Target, a bacterial DUF4440 domain-containing protein: MQDLIELENQGWQALTLVGEASKKFYSAVLHDDATIVFSGGIRISGKDKILESLATQPWKSFQIEDPQVISLSENARVFVYKVTAQREGSEPYVAFISSTYVLNNGTWKLILHQQTPL

Starting nanobody binder, numbered sequentially: QVQLVESGGGLVQPRGSLRLSCAASGFSVIHFIVSWYRQAPGKEREMVSTITPRRDITNYSDSVKGRFTISRDNAKNTVYLHMNSLKPEDTAVYYCNAMMPLIDPWGQGTQVTVSS

Structure prediction before any mutation:
């Protein structure tokens, strides 16, 4: 049984690495019907479109704070937290994140990811 | 489709000026930290300037402070880098970025060459 906090942390760790690490991770974790939402009118729907849009430049660091898991059912959970992400030379990115996971054949899949910048 | 497109680069003499443009489509730049970076041959990509959302707080690397100015035109959904007093060491490909962890869009870059 996967720990959702660790799974979310692995996603952020993959974003700190060069090359294909994030694409490999999210290719395994994304639900086929996944959607990402940002402010400013951004909505990216579908696993393939999300994978095509993934960052190609690594981040320096991140920190997850105030994690909370909300169990909707045995098969659906929401992970809510605050992230601070750092890139060298710039102000940090600070946001509230919600990530919705569904259990699919014994494996948790990310189906909705929303970021609300502070 | 989230996209950034840089333009305005070129060949310029020392002490000259250029204005770079970063045009965004598929989202509104006012909601994000937008940054200019540059990458000279054989060097890592480095931050040049940032502009914050709403309040337009700007920051500059020490190497460009006083010479470069970042600005945003929300009606045109475009961020600019006004470069003055250019030096040969400013020669680089200049990229813009909107700060969105996970998708983290970057433009294709625009070449600035300052002759020596």
């Amino acid at each position: 049984m996967q720990d959702l906090i660790e799974l979310e942390n692995q996603g952020w760790q993959a974003l700190t690495l060069v090359g294909e690490a994030s694409k490999k991770f999210y290719s395994a974790v994304l639900h086929d019907d996944a959607t990402i939402v940002f402010s400013g009118g951004i909505r990216i729907s579908g696993k393939d479109k999300i994978l095509e849009s993934l960052a190609t430049q690594p981040w320096k660091s991140f920190q997850i704070e105030d994690p909370q898991v909300i169990s909707l059912s045995e098969n659906a959970r929401v992970f809510v937290y605050k992230v601070t992400a750092q890139r060298e030379g710039s102000e940090p990115y600070v946001a509230f994140i919600s990530s919705t996971y569904v259990l699919n054949n014994g494996t948790w899949k990310l189906i909705l990811h929303q970021q609300t910048p502070l | 489709q989230v996209q950034l497109v840089e333009s305005g680069g070129g060949l310029v003499q020392p002490r000259g000026s250029l204005r770079l443009s970063c045009a965004a489509s598929g989202f509104s730049v006012i909601h994000f930290i937008v940054s200019w970076y540059r990458q000279a041959p054989g060097k890592e990509r480095e931050m040049v300037s940032t502009i914050t959302p709403r309040r337009d707080i700007t920051n500059y690397s020490d190497s460009v402070k006083g010479r470069f100015t970042i600005s945003r035109d929300n009606a045109k959904n475009t961020v600019y880098l006004h470069m003055n007093s250019l030096k040969p060491e400013d020669t680089a490909v200049y990229y813009c970025n909107a700060m969105m962890p996970l998708i983290d869009p970057w433009g294709q870059g625009t070449q600035v060459t300052v002759s020596s």

All structures and binding effects here are computed predictions, not experimental findings.

## Step 1

Against the starting reference, a binder with glutamine in place of Gly26, aspartate in place of Asn97 and lysine in place of Asp104 likely loses heavily on binding. Asp104, in CDR3, forms a salt bridge with target Arg87. The variant cannot be placed reliably, but lysine would plausibly turn that attraction into repulsion.

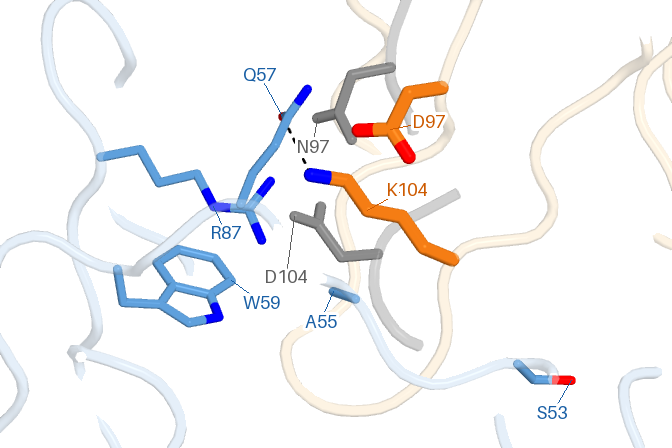
Binder Lys104 and Asp97 with target Trp59 and Arg87 (old side chains gray, new ones orange, target residues blue). In every panel, a dashed line is a polar contact in that particular model; only those that persist from model to model count as bonds in the text.

## Step 2

With leucine in place of both Phe32 and Ile57, and glutamine in place of Asn97, the binder's predicted hold loosens. Phe32, in CDR1, rests against target Ser39 and Ile42. The new contacts are uncertain, though leucine may cover this patch less well than a ring.

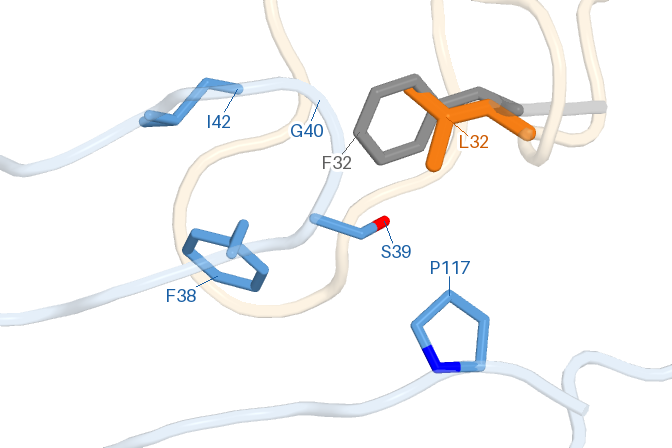
Leucine in place of binder Phe32, with target Ser39 and Ile42.

## Step 3

Relative to the reference, isoleucine in place of Thr50, aspartate in place of Asn97 and alanine in place of Pro101 make the modelled interaction weaker. Binder Thr50 meets target Ser90, while Pro101 sits among target Trp12, Trp59 and Tyr93. Without a dependable variant structure, the cause remains open.

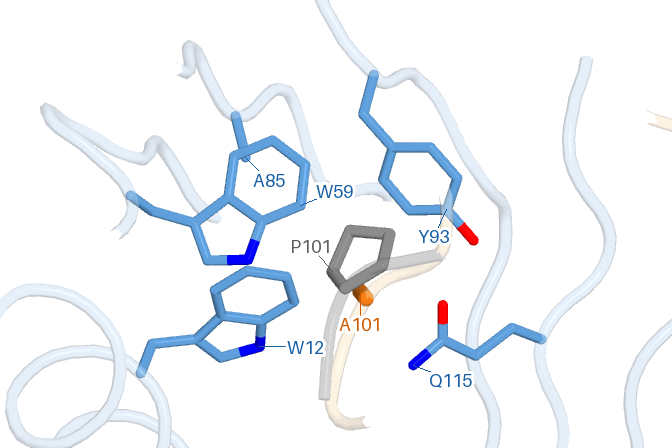
Alanine in place of binder Pro101, with target Trp12, Trp59 and Tyr93.

## Step 4

The binder carrying glycine in place of both Met99 and Met100 is predicted to underperform the reference badly. In CDR3, Met99 contacts target Trp59 and Tyr93, and Met100 contacts target Phe38 and Ile42. No clear binding mode emerges; two glycines probably forfeit this hydrophobic packing and slacken the loop.

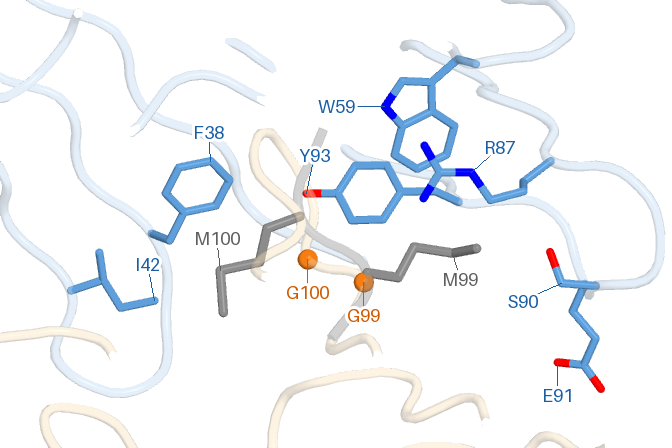
Binder Gly99 and Gly100, laid onto the reference pose, with target Phe38, Ile42, Trp59 and Tyr93.

## Step 5

For threonine in place of Ile33, glutamine in place of Met99 and aspartate in place of Met100, the model expects binding to fall sharply. Ile33 lies against target Glu91, and both methionines cover hydrophobic surface. The new geometry is unresolved, but burying polar groups there, especially a charge, is probably costly.

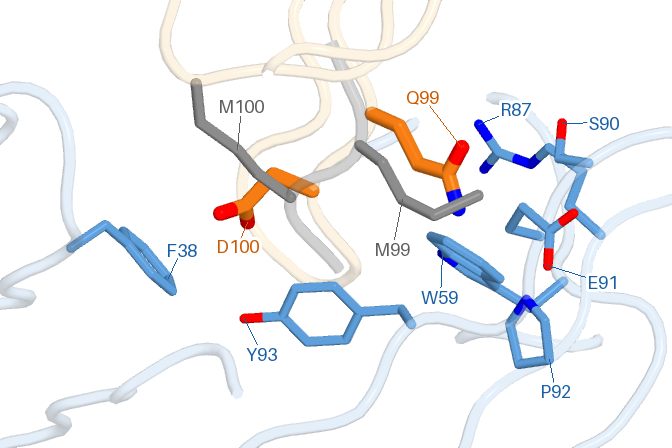
Binder Gln99 and Asp100 with target Phe38, Trp59 and Tyr93.

## Step 6

Against the reference, tyrosine in place of Pro101 with leucine in place of Ile103 likely loses by a wide margin. Pro101 occupies the target's aromatic pocket, and Ile103 meets target Phe38, Ile44 and Ser53. Tyrosine may overfill the pocket, although no trustworthy structure confirms this.

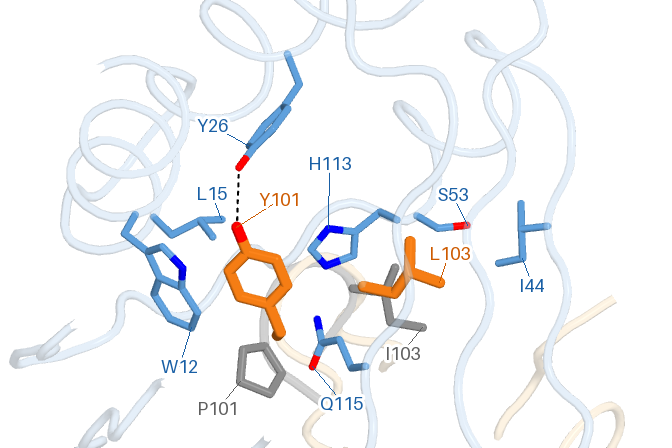
Binder Tyr101 and Leu103 with target Trp12, Tyr26 and Ile44.

## Step 7

With tyrosine in place of Thr50, tryptophan in place of Ile103 and asparagine in place of Asp104, the computed hold loosens greatly. Placement is uncertain, but asparagine lacks the charge that pairs with target Arg87, and both new rings could crowd sites that smaller residues already occupy.

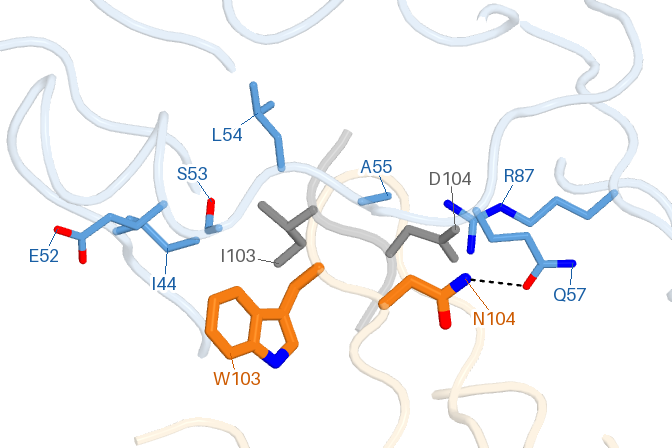
Binder Trp103 and Asn104 with target Ile44, Ser53 and Arg87.

## Step 8

Relative to the reference, lysine in place of Phe27, asparagine in place of Ser28 and leucine in place of Ile103 make the predicted interaction much weaker. Phe27 covers target Ile42, and Ser28 shares a backbone hydrogen bond with target Gly40. The complex is poorly defined; lysine may suit the hydrophobic contact badly, or leucine may disturb CDR3 packing.

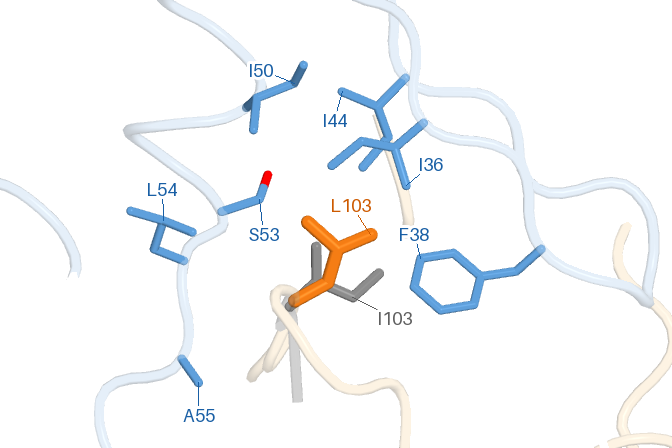
Leucine in place of binder Ile103, with target Phe38, Ile44 and Ser53.

## Step 9

The binder carrying glutamine in place of Gly26, serine in place of Thr50 and aspartate in place of Asn97 roughly matches the reference in predicted binding. Asp97 gains a salt bridge to target Arg87, and Asp104 a backbone hydrogen bond to target Ser53. However, Ser50 only grazes target Ser90, and Gln26 stays peripheral. Gains and losses may cancel, and the starting design remains the reference.

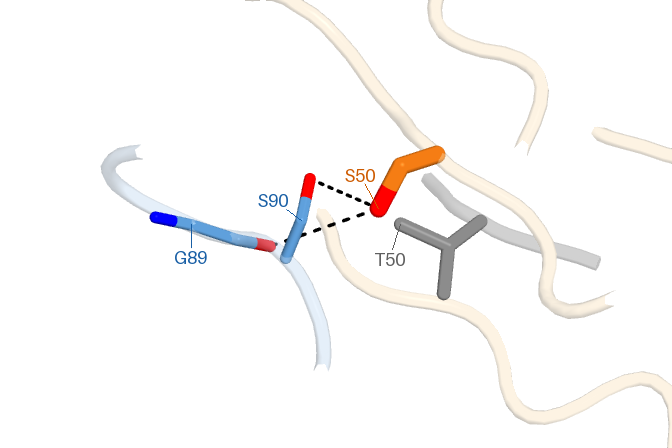
Serine in place of binder Thr50, with target Gly89 and Ser90.

## Step 10

For phenylalanine in place of His31, glycine in place of Pro101 and glutamate in place of Asp104, the model expects binding to rise. Phe31 extends the contact with target Gly40 to Ser39. Gly101 gives up proline's packing, and its backbone hydrogen bond shifts from target Gln115 to Trp59. Glu104 keeps the bridge to target Arg87 and adds a backbone bond to target Ser53. No single edit can be credited, and all three enter the new reference.

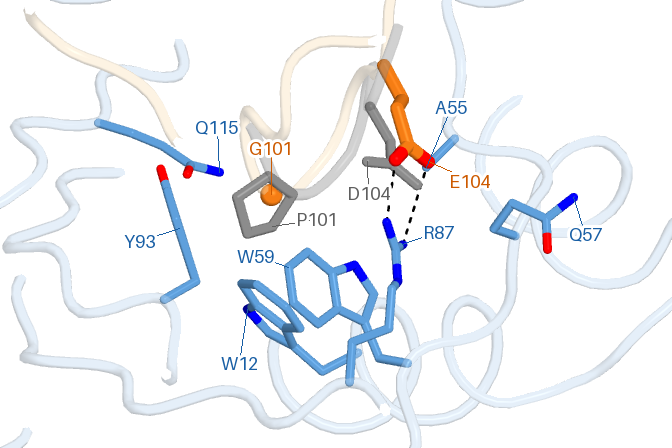
Binder Gly101 and Glu104 with target Trp59, Arg87 and Gln115.

## Step 11

Against this reference, a binder with tyrosine in place of Phe32, phenylalanine in place of Asn59 and arginine in place of Gly101 likely loses severely. Phe32 occupies a largely hydrophobic patch, and Asn59 hydrogen-bonds to target Glu91. No reliable arrangement is found, but phenylalanine cannot supply a polar side chain, and arginine may be too large.

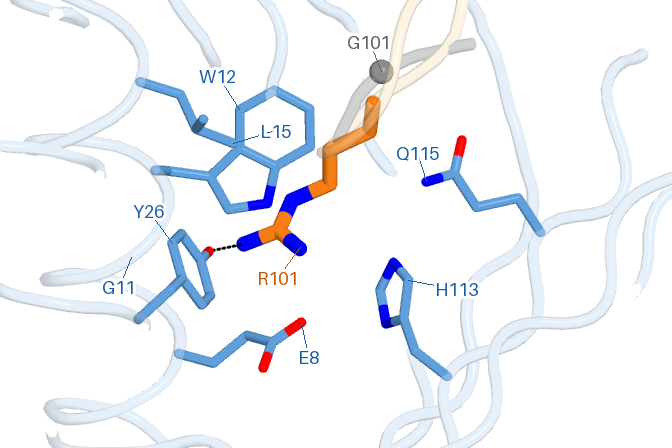
Arginine in place of binder Gly101, with target Trp12, Leu15 and Tyr26.

## Step 12

With aspartate in place of Gly101, valine in place of Leu102 and glutamate in place of Ile103, the modelled hold loosens drastically. Leu102 reaches target Leu15, Tyr26, Leu54 and His113, while Ile103 covers target Ile36 and Phe38. The new contacts are unknown, but two acids and a shorter side chain seem ill suited to this mostly nonpolar surface.

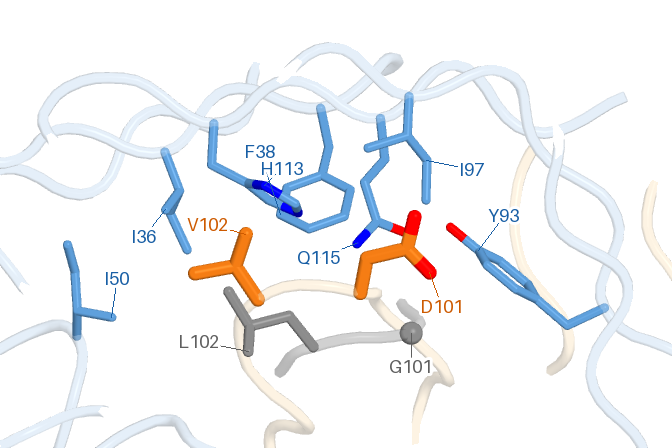
Binder Val102 and Asp101, laid onto the reference pose, with target Ile36, Phe38 and His113.

## Step 13

Relative to the reference, valine in place of Ile57, leucine in place of Asn59 and asparagine in place of Gly101 make the computed interaction far weaker. In CDR2, Ile57 and Asn59 both engage target Glu91. Weakening those contacts, or disturbing the backbone bond from Gly101 to target Trp59, could be responsible, though the variant's position is doubtful.

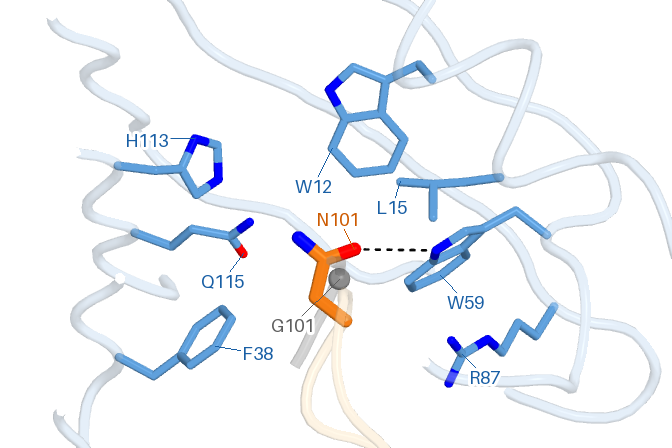
Asparagine in place of binder Gly101, with target Trp12 and Trp59.

## Step 14

The binder carrying valine in place of Phe27, leucine in place of Phe32 and arginine in place of Glu104 is expected to underperform the reference greatly. Both lost rings contact target Ile42, and the lost acid pairs with target Arg87. Reduced packing and charge repulsion are plausible causes, without a firm structure to check.

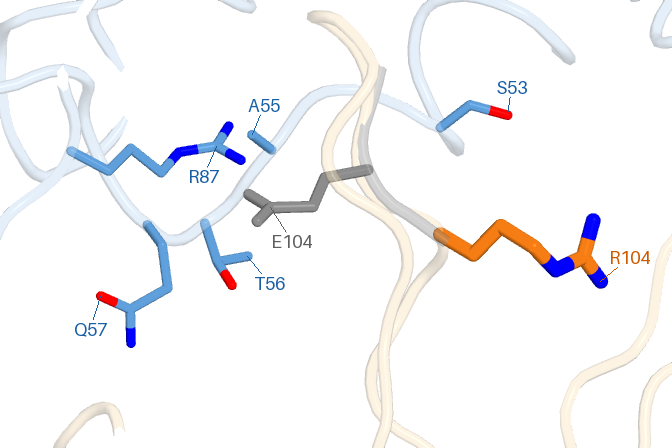
Arginine in place of binder Glu104, with target Gln57 and Arg87.

## Step 15

For leucine in place of Val29 and tryptophan in place of Phe32, the model expects binding to rise. Trp32 keeps the contacts with target Phe38, Ser39, Ile42 and Pro117, reaches target Tyr93, and hydrogen-bonds to the backbone of target Ser39. Binder position 29 makes no lasting contact before or after, so the larger ring with its NH donor is the likelier cause. Both edits are carried forward.

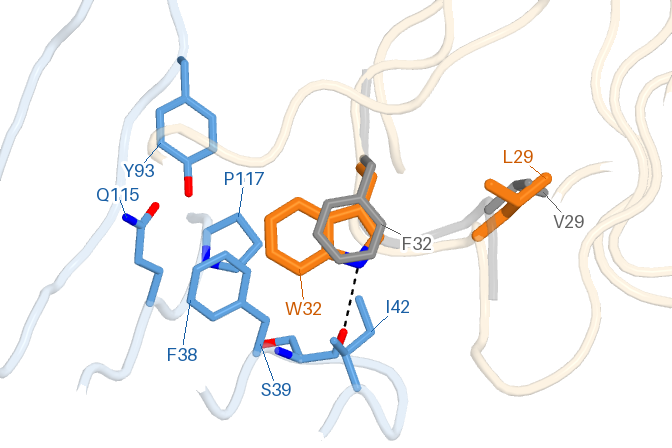
Binder Trp32 and Leu29 with target Ser39, Tyr93 and Pro117.

## Step 16

Against the updated reference, a binder with tryptophan in place of Phe27, methionine in place of Val34 and serine in place of Thr52 likely wins on binding by a large margin. Trp27 still meets target Ile42, Ser52 still meets target Glu91, and Met34 has no persistent target contact. Elsewhere, binder Arg54 and Glu104 gain contacts with target Leu118 and Gln57, respectively. These modest changes do not explain so large a gain. All three edits join the reference.

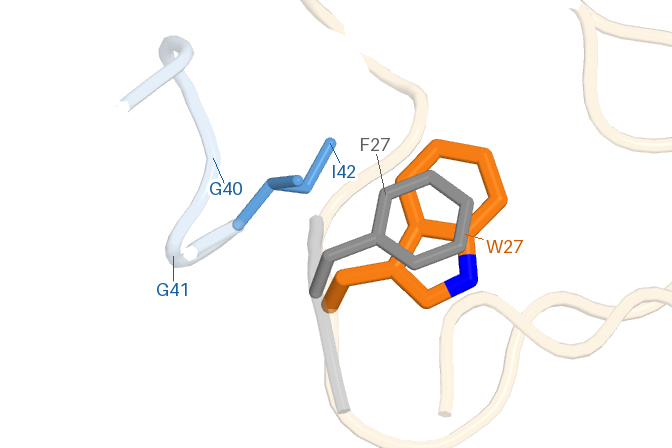
Tryptophan in place of binder Phe27, with target Gly40, Gly41 and Ile42.

## Step 17

With phenylalanine in place of Leu102 and leucine in place of Glu104, the predicted hold loosens sharply. Phe102 adds contacts with target Ile36, Phe38 and Ile50. Leu104 retains its backbone bond and packing but loses the salt bridge to target Arg87. That loss may outweigh the added packing, although the ring could itself be too bulky.

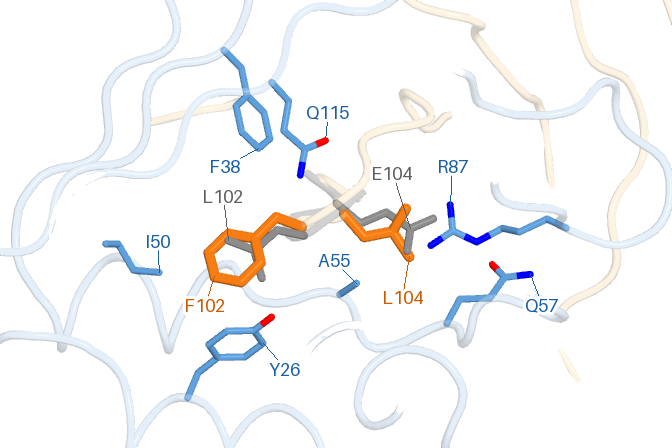
Binder Phe102 and Leu104 with target Phe38, Ile50 and Arg87.

## Step 18

Relative to the reference, lysine in place of Asn59, isoleucine in place of Leu102 and leucine in place of Ile103 make the modelled interaction weaker. Lys59 trades a hydrogen bond to target Glu91 for a salt bridge to target Glu88. Ile102 leaves target Tyr26 for Leu15 and Ile36, and Leu103 adds target Ile44. Meanwhile, binder Trp32 loses its contacts with target Phe38 and Ser39, suggesting that the rearrangement comes at CDR1's expense.

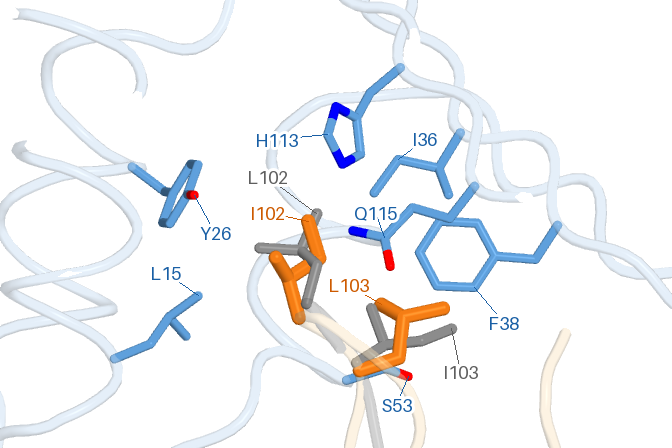
Binder Ile102 and Leu103 with target Leu15, Tyr26, Ile36 and Phe38.

## Final design and target preferences

The best design is the reference from step 16, which also carries the edits of steps 10 and 15 and is predicted to bind far better than the start.

Final sequence: QVQLVESGGGLVQPRGSLRLSCAASGWSLIFWIMSWYRQAPGKEREMVSTISPRRDITNYSDSVKGRFTISRDNAKNTVYLHMNSLKPEDTAVYYCNAMMGLIEPWGQGTQVTVSS

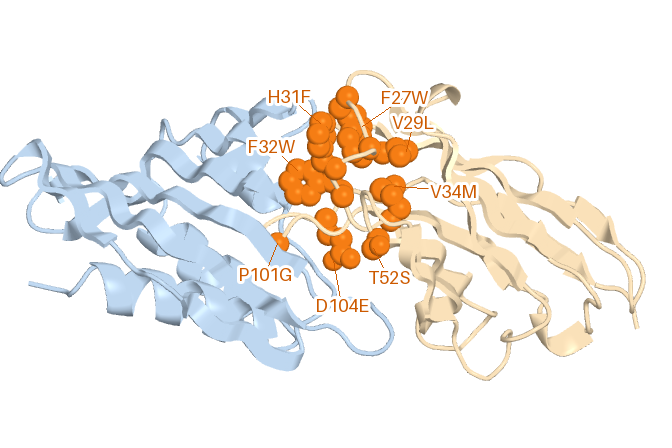
The final complex, with the target pale blue, the binder pale orange and side chains that differ from the start as orange spheres.

The predictions favor large aromatics in CDR1: Trp27 over target Ile42, Phe31 against target Ser39 and Gly40, and Trp32 combining broad packing with a hydrogen bond to target Ser39. In CDR3, they favor hydrophobic Met99, Met100, Leu102 and Ile103 across target Trp59, Phe38, Tyr26 and Ile36. They also favor a compact residue at binder position 101, glycine in the best design, and an acid at 104 facing target Arg87. In CDR2, Asn59 supplies a hydrogen bond to target Glu91.

Designs fare worse in the predictions when they neutralize or reverse the charge at 104, shrink the CDR1 aromatics, put bulk at 101, or replace the CDR3 hydrophobics with glycine or polar residues. Even swaps between leucine and isoleucine at 102 and 103 appear only in losing variants. Because every step combines edits, these preferences for individual positions remain inferences.